Student: What is the target, and where does the antibody meet it? These are the starting sequences.

Target: MPLPLDKLMHDLATYLRTPLDVVHDVYTLTVPLPGARFQVVSATIRPDHEGHQLIDFVSGVGQVYRGLDPWYLLAMNDKTMFCRVAVVRQMIFVVASQLLDTAQPQEVLIMLREVATTADRLEEQLFARDEN

Antibody Fv: VH: DVQLQESGPSLVKPSQTLSLTCSVTGDSVSRNGFSWIRKFPGNRLEYMGFVDYNGDTFYNPSLKSRISITRDTSKNQYYLDLNSVTTEDTATYYCANSGLRYWGQGTLVTVSA VL: DIVLTQSPATLSVTPGNSVSLSCRASQSISDYLHWYQQKSHESPRLLIKYADSLQSGIPSRFSGSGSGTDFTLSINSVETEDFGMYFCQQSDTDLFTFGGGTKLEIK

Backbone model:
């Protein structure tokens, strides 16, 4: 039997010792990162062209701004192993996808941490607050 | 515009508890993690630990029995308590955010009889 | 503990010349290595994050490279304002550690 997304997400939240929020089939959890850092990641289900269920992990980075180099974002995709940087409607996201039927919790955890880490790095690099 | 400011005594006697406060503006101790770092004479930096957005803590194992980091979300402050100090705890103490991008100005604490 | 070993301990340079500072980790830390400058009576100033990401407001004469265990901070054409201490710091685990520092001083 395939592992349900609900069970997978609850197991991940338990392992990470973080709350899981579920609203209208969107699962949201906070991924802890070294040094008291964290990043919010959401998970949803979508079908592929053949009806297979995909889990999409998504973390928001920020809005595209004037002067942002899109080639920089493309170059980031060469540094990641499982996730990718994408722009949708002027918003920058880090995304990763996995077939639900074959998802292994250990592999999902690695993907989830990469999504969180990559999004956190990009937020800091692109949207660091101005100094006084 | 994140700013951090250390406050507390500059002189502490051996065996007493060193207590410092960090006041945070432009960020929230209830939504982000914060750290304490110290710099010894001779320019050695030591990470002491953090309190995270949930209020959970991590402590450097070398300090584990003596250190406590706490926070007060209503005052937007977090605190360092270091028990049973000796002259070897003389250092400049810094508060910093979780990414160590924003640092306080530092406060020198001297432990002397 | 992840030990960071910086070399040299002191580097004397004439302004206008270029220098490189080394940081070596006792185990692989991927690219979770960061560089700070600290001048006398000031708090540390973040220069480089994640081995090679130059931070906003830092002059382009600073650059970083490396991955795994060997990392380098380079300063092209050192200026008088660059003298001071330089530290590397790793964030691969919750126990952040710092290198022993390199003092950059005028020759």
């Amino acid at each position: 039997m395939p592992l349900p997304l609900d069970k997978l997400m609850h197991d991940l939240a338990t392992y990470l010792r973080t709350p899981l929020d579920v609203v209208h089939d969107v699962y949201t959890l906070t991924v802890p990162l070294p040094g008291a850092r964290f990043q919010v990641v959401s998970a949803t289900i979508r079908p592929d062209h053949e009806g297979h269920q995909l889990i999409d992990f998504v973390s928001g980075v920020g809005q595209v701004y004037r002067g942002l180099d899109p080639w920089y974002l493309l170059a980031m995709n060469d540094k990641t192993m499982f996730c990718r940087v994408a722009v949708v409607r002027q918003m920058i996201f880090v995304v990763a996808s996995q077939l639900l039927d074959t998802a292994q919790p250990q592999e999902v955890l690695i993907m989830l941490r990469e999504v969180a880490t990559t999004a956190d790095r990009l937020e800091e690099q692109l949207f660091a607050r101005d100094e006084n | 515009d994140v700013q951090l400011q250390e406050s507390g005594p500059s002189l502490v006697k051996p065996s007493q508890t060193l207590s410092l406060t960090c006041s945070v503006t432009g960020d929230s101790v209830s939504r982000n993690g914060f750290s304490w770092i110290r710099k010894f004479p001779g320019n050695r930096l030591e990470y002491m630990g953090f309190v995270d957005y949930n209020g959970d803590t991590f402590y450097n194992p070398s300090l584990k029995s003596r250190i406590s980091i706490t926070r007060d979300t209503s005052k937007n402050q977090y605190y360092l308590d270091l028990n049973s100090v000796t002259t070897e705890d003389t250092a400049t103490y810094y508060c910093a955010n979780s990414g160590l991008r924003y640092w306080g100005q530092g406060t020198l604490v001297t432990v002397s009889a | 503990d992840i030990v960071l070993t910086q070399s040299p301990a002191t580097l004397s340079v004439t302004p206008g010349n270029s220098v490189s500072l080394s940081c070596r980790a006792s185990q692989s830390i991927s690219d979770y290595l960061h560089w700070y400058q600290q001048k006398s009576h000031e708090s540390p100033r973040l220069l480089i994050k994640y081995a090679d990401s130059l931070q906003s407001g830092i002059p382009s004469r600073f650059s970083g490279s490396g991955s795994g265990t060997d990392f380098t901070l380079s300063i092209n054409s050192v200026e008088t304002e660059d003298f001071g201490m330089y530290f590397c710091q790793q964030s691969d685990t919750d126990l952040f550690t710092f290198g022993g520092g390199t003092k950059l001083e005028i020759k």

Tutor: It is a Roadblock/LAMTOR2 domain-containing protein from Chloroflexota. The site combines a strand-and-loop stretch, P34 to F38, with a helical face bearing T117, R121 and E124. All structures and binding outcomes here are computed, with no experiment behind them. Numbering is sequential along each chain.

Student: What does heavy-chain R101K do?

Tutor: Predicted affinity is essentially unchanged, so the starting design stays. In CDR-H3, arginine forms a salt bridge with target E131, while lysine finds no steady partner. That suggests the bridge contributes little.

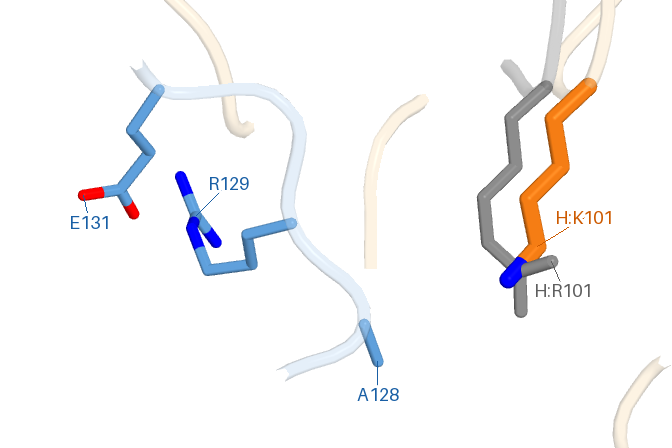
Heavy-chain R101K, with the old side chain gray, the new one orange, and target A128, R129 and E131 blue. Each close-up shows one of several predicted models, with close polar atoms joined by dashes; the description keeps to bonds found in a majority of the models.

Student: What about heavy-chain D27S/V51F with light-chain K49R?

Tutor: Predicted affinity falls sharply. Beforehand, light-chain K49 forms a salt bridge with target E124, heavy-chain V51 grazes target A36, and heavy-chain D27 has no stable contact. The mutant cannot be placed reliably on the target, so contacts cannot identify the cause.

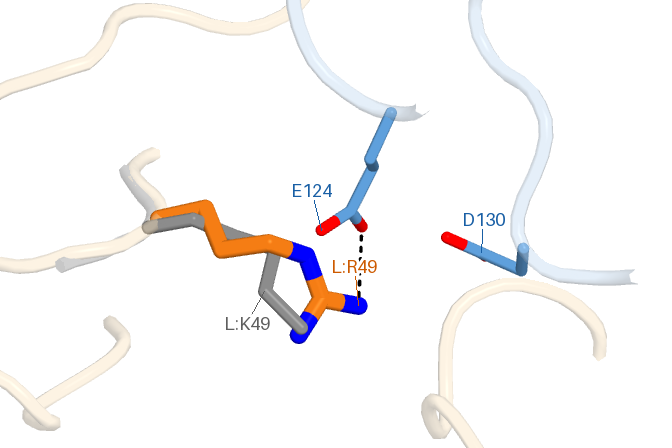
Light-chain K49R with target E124 and D130.

Student: And light-chain Y50D alone?

Tutor: It is expected to be a far weaker binder. This CDR-L2 tyrosine lies against target R121, and with aspartate no dependable binding arrangement emerges. An acid might seem a natural partner for arginine, but it apparently cannot replace the ring's broad packing surface.

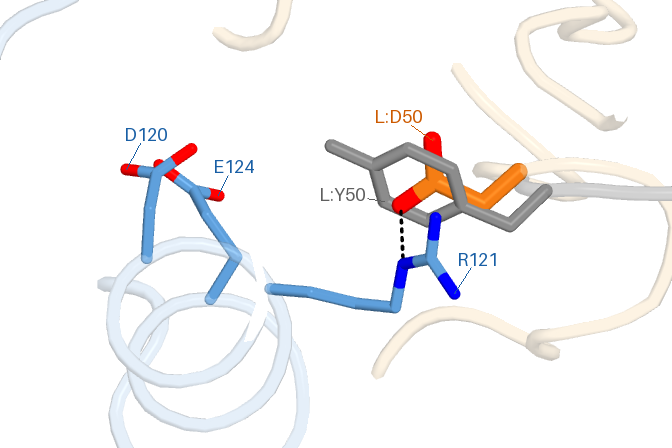
Light-chain Y50D with target D120, R121 and E124.

Student: How does heavy-chain N32D/Y53S with light-chain F96M fare?

Tutor: Predicted affinity falls. Heavy-chain Y53 rests on target T30 and F38, whereas serine only brushes F38, and heavy-chain N32D loses a faint F38 contact. Light-chain M96 keeps target G35 but gives up P34. Lost aromatic packing may outweigh the gains elsewhere, which include a hydrogen bond from heavy-chain S98 to target R37.

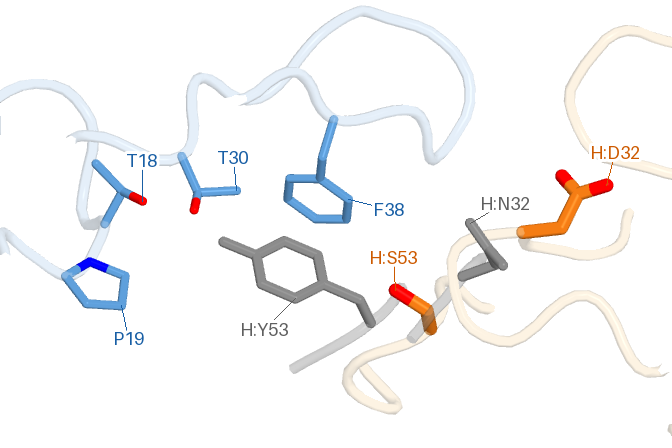
Heavy-chain N32D/Y53S with target T18, P19, T30 and F38.

Student: What happens with heavy-chain G26D/R101Q and light-chain K49Q?

Tutor: They are expected to reduce affinity greatly. Heavy-chain G26 has no steady contact, but the glutamines remove the charges that pair with target E131 and E124. The new complex is too uncertain to interpret. Since the E131 bridge seems dispensable, light-chain K49Q is a plausible, unproven cause.

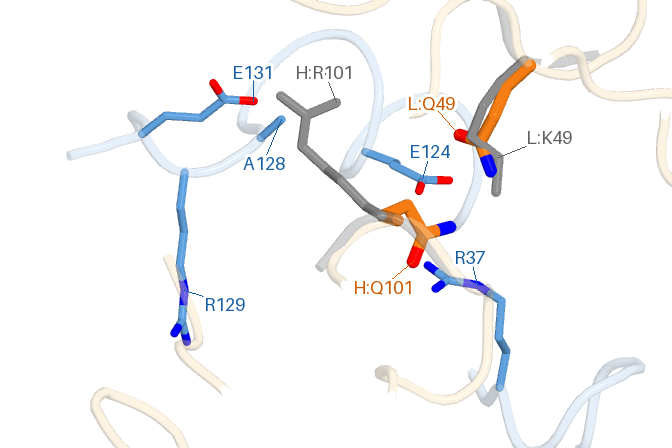
Heavy-chain R101Q and light-chain K49Q, overlaid on the earlier pose, with target R37, E124 and E131.

Student: What comes of heavy-chain F50W/Y53H?

Tutor: Predicted affinity rises, making this the best design so far. In CDR-H2, tryptophan covers target G35 and A36 as phenylalanine does, while histidine keeps target F38 and releases T30. Heavy-chain S98 gains a hydrogen bond to target R37, and light-chain D31 a salt bridge to target K79. Glycine and alanine leave the backbone accessible, which may suit a larger ring, though neither mutation can take sole credit.

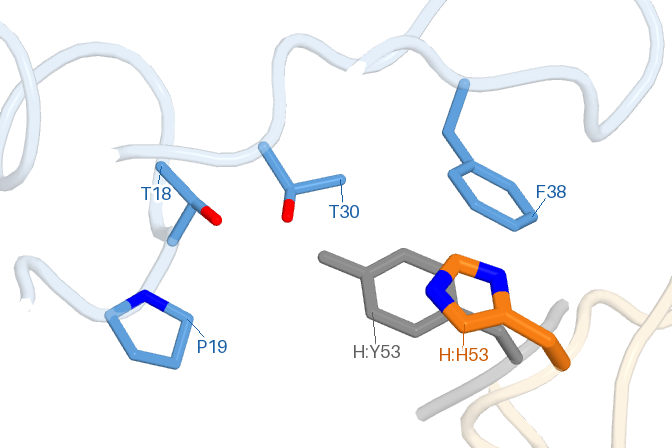
Heavy-chain Y53H with target T18, P19, T30 and F38.

Student: Building on that, what about heavy-chain D52Y/Y102R with light-chain S91Q?

Tutor: Predicted affinity drops steeply. Heavy-chain Y52 keeps aspartate's contact with target A36 and adds P32, F38 and the R37 backbone. However, heavy-chain R102 loses tyrosine's contacts with target R129 to E131, the antibody shifts, and light-chain D94 loses its hydrogen bond to the target G35 backbone. Light-chain position 91 skims target P34 either way. The local gains seem to come at the expense of overall fit.

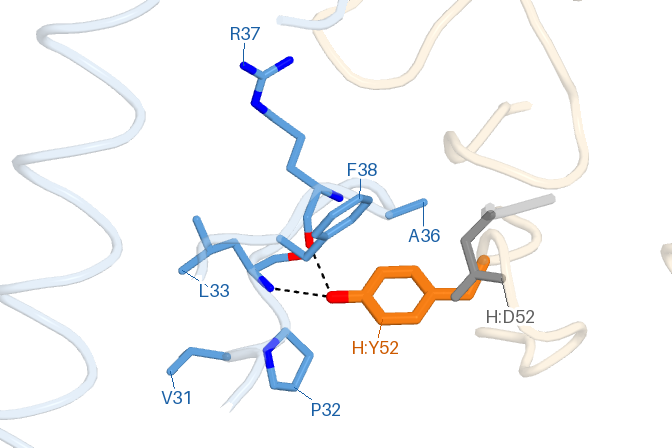
Heavy-chain D52Y with target P32, A36, R37 and F38.

Student: What does light-chain S53E do?

Tutor: It is expected to enhance affinity and is carried forward. Serine scarcely reaches target Y72 and Q125. Glutamate hydrogen-bonds to both, lies against Y72, and forms salt bridges with target K79 and R121. Its extra length and negative charge appear well matched to this basic helical patch.

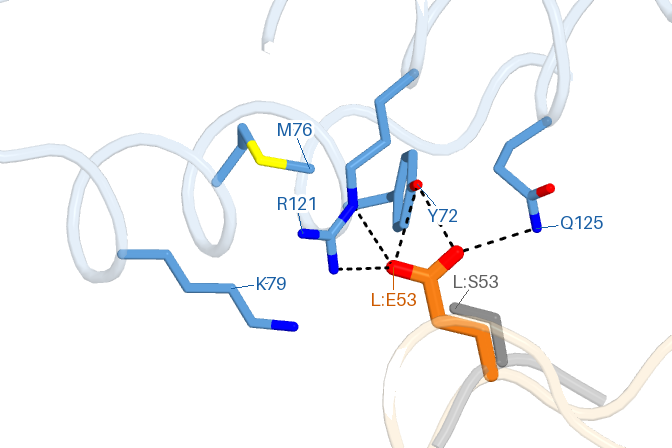
Light-chain S53E with target Y72, K79, R121 and Q125.

Student: And heavy-chain R31K with light-chain Q55M/D92K?

Tutor: This is expected to be a stronger binder and becomes the best design so far. Before and after, the three positions only graze target F38, Q125 and P34, respectively, and light-chain D52 loses a salt bridge to target K79. The contacts do not explain the gain.

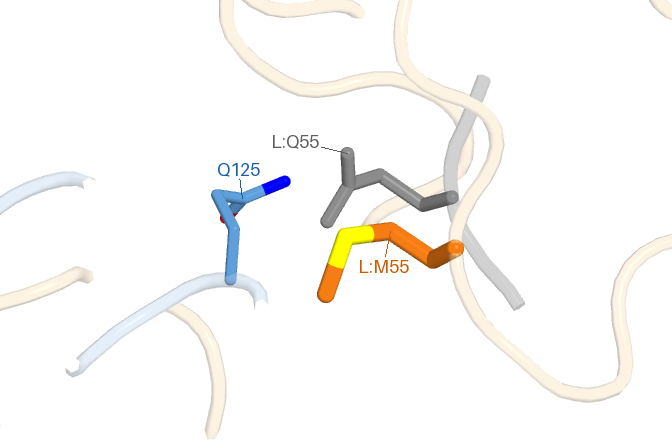
Light-chain Q55M with target Q125.

Student: How about heavy-chain R101K with light-chain L95P/F96L?

Tutor: Predicted affinity rises, and all three are kept. Heavy-chain position 101 gives up only marginal contacts. In light-chain CDR-L3, position 95 has no steady target contact in either form, and L96 retains target G35 but loses P34. Proline might favorably restrict the loop's shape, but the contacts offer no clear reason.

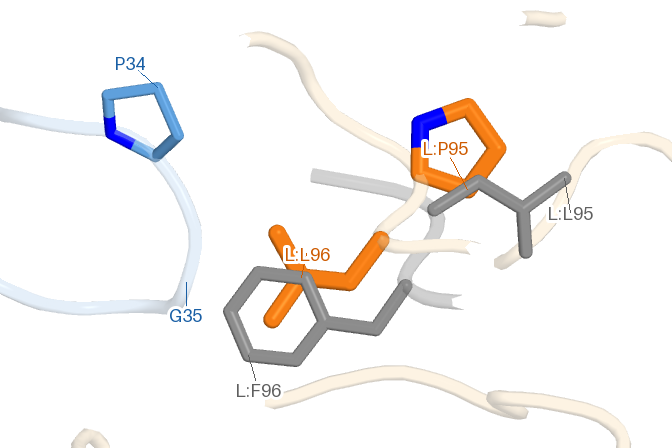
Light-chain L95P/F96L with target P34 and G35.

Student: What follows from heavy-chain G33L/F34Y?

Tutor: The pair is expected to reduce affinity severely. Both original CDR-H1 residues lightly touch target A36, and the mutant has no trustworthy placement. There may be no room for leucine where glycine sits, though the tyrosine could also matter.

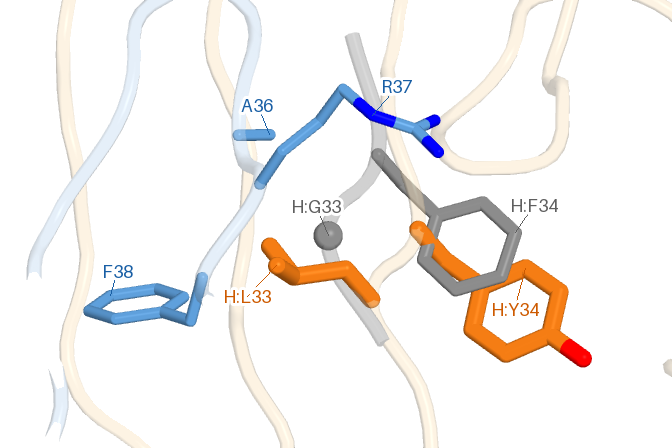
Heavy-chain G33L/F34Y with target A36, R37 and F38.

Student: What about heavy-chain N32V/G99D with light-chain K49N?

Tutor: Predicted affinity falls a long way. Light-chain K49N trades the salt bridge with target E124 for a hydrogen bond to Q125. Heavy-chain D99 presses a negative charge against that same E124, which glycine only brushes, and heavy-chain N32V loses a faint contact with target F38. Replacing attraction with repulsion at E124 is a likely explanation.

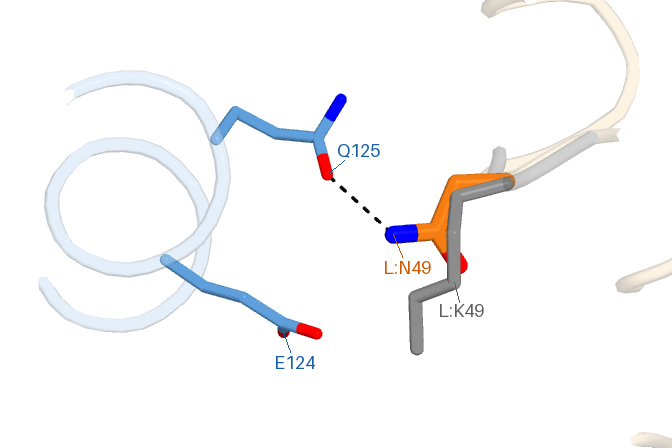
Light-chain K49N with target E124 and Q125.

Student: And heavy-chain D52S with light-chain Y50A/D94N?

Tutor: That design is expected to be a much weaker binder. In the best design so far, heavy-chain D52 rests on target A36, light-chain Y50 engages target R121, E124 and Q125, and light-chain D94 holds target P34 and G35. No reliable complex emerges for the mutant. Losing the tyrosine ring would fit the light-chain Y50D result, but the other mutations may contribute.

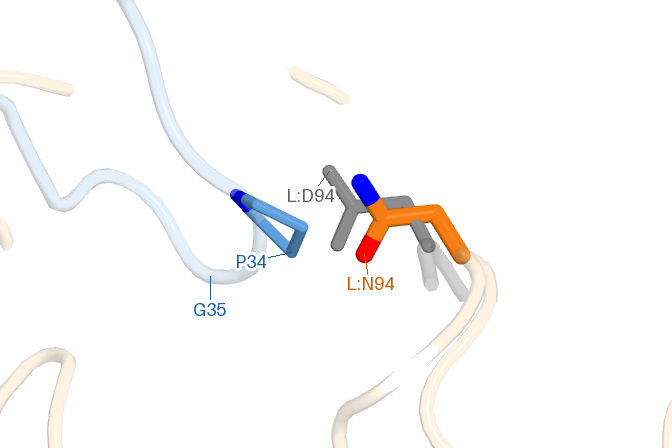
Light-chain D94N, overlaid on the earlier pose, with target P34 and G35.

Student: How does heavy-chain K31R with light-chain K49Y turn out?

Tutor: Predicted affinity falls sharply. Heavy-chain position 31 skims target F38 either way. Light-chain Y49 lies against target E124 but cannot form lysine's salt bridge, and light-chain Y50 loses its hydrogen bond to E124. Light-chain E53 regains a lapsed bridge to target K79, apparently too little to compensate.

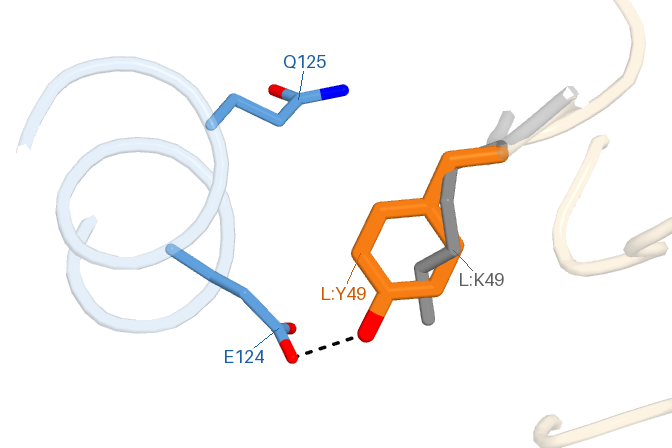
Light-chain K49Y with target E124 and Q125.

Student: Which design is best overall?

Tutor: The one carrying heavy-chain R31K/F50W/Y53H/R101K and light-chain S53E/Q55M/D92K/L95P/F96L. It is expected to be a far stronger binder than the start, and its interface is modelled with confidence.

Its sequence is: VH: DVQLQESGPSLVKPSQTLSLTCSVTGDSVSKNGFSWIRKFPGNRLEYMGWVDHNGDTFYNPSLKSRISITRDTSKNQYYLDLNSVTTEDTATYYCANSGLKYWGQGTLVTVSA VL: DIVLTQSPATLSVTPGNSVSLSCRASQSISDYLHWYQQKSHESPRLLIKYADELMSGIPSRFSGSGSGTDFTLSINSVETEDFGMYFCQQSKTDPLTFGGGTKLEIK

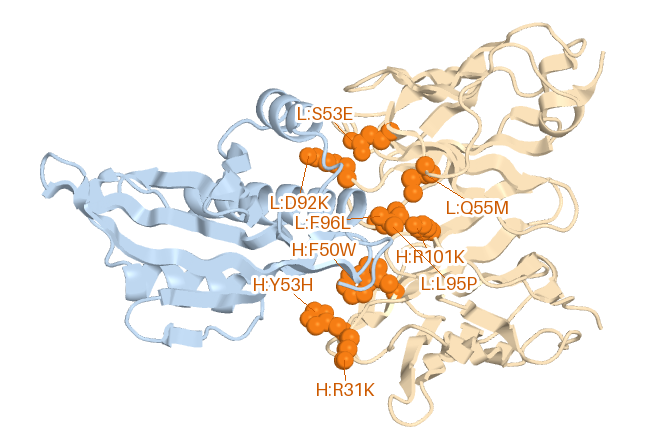
The final complex, with the target pale blue, the antibody pale orange, and side chains that differ from the start as orange spheres.

Student: So what does this target want from a binder?

Tutor: On the helical face, the predictions favor complementary charges around aromatic packing. Light-chain D31 and E53 supply acids for the target's K79 and R121 patch, with E53 also reaching target Y72 and Q125. Light-chain Y32 covers target T117, and light-chain Y50 lies across target R121 and Q125. Light-chain K49, a framework residue, pairs with target E124. Every design replacing it fares much worse, even with arginine, although each also carries other mutations.

Along the target's P34 to F38 stretch, they favor close packing with hydrogen bonds. Heavy-chain W50 and H53 provide rings, heavy-chain D52 and light-chain L96 add packing, and polar heavy-chain S98 and light-chain D94 bond to target R37 and the G35 backbone, respectively.

They disfavor losing the light-chain Y50 ring and, less certainly, placing an acid beside target E124 or adding bulk at heavy-chain positions 33 and 52. Extra contacts alone do not guarantee higher predicted affinity.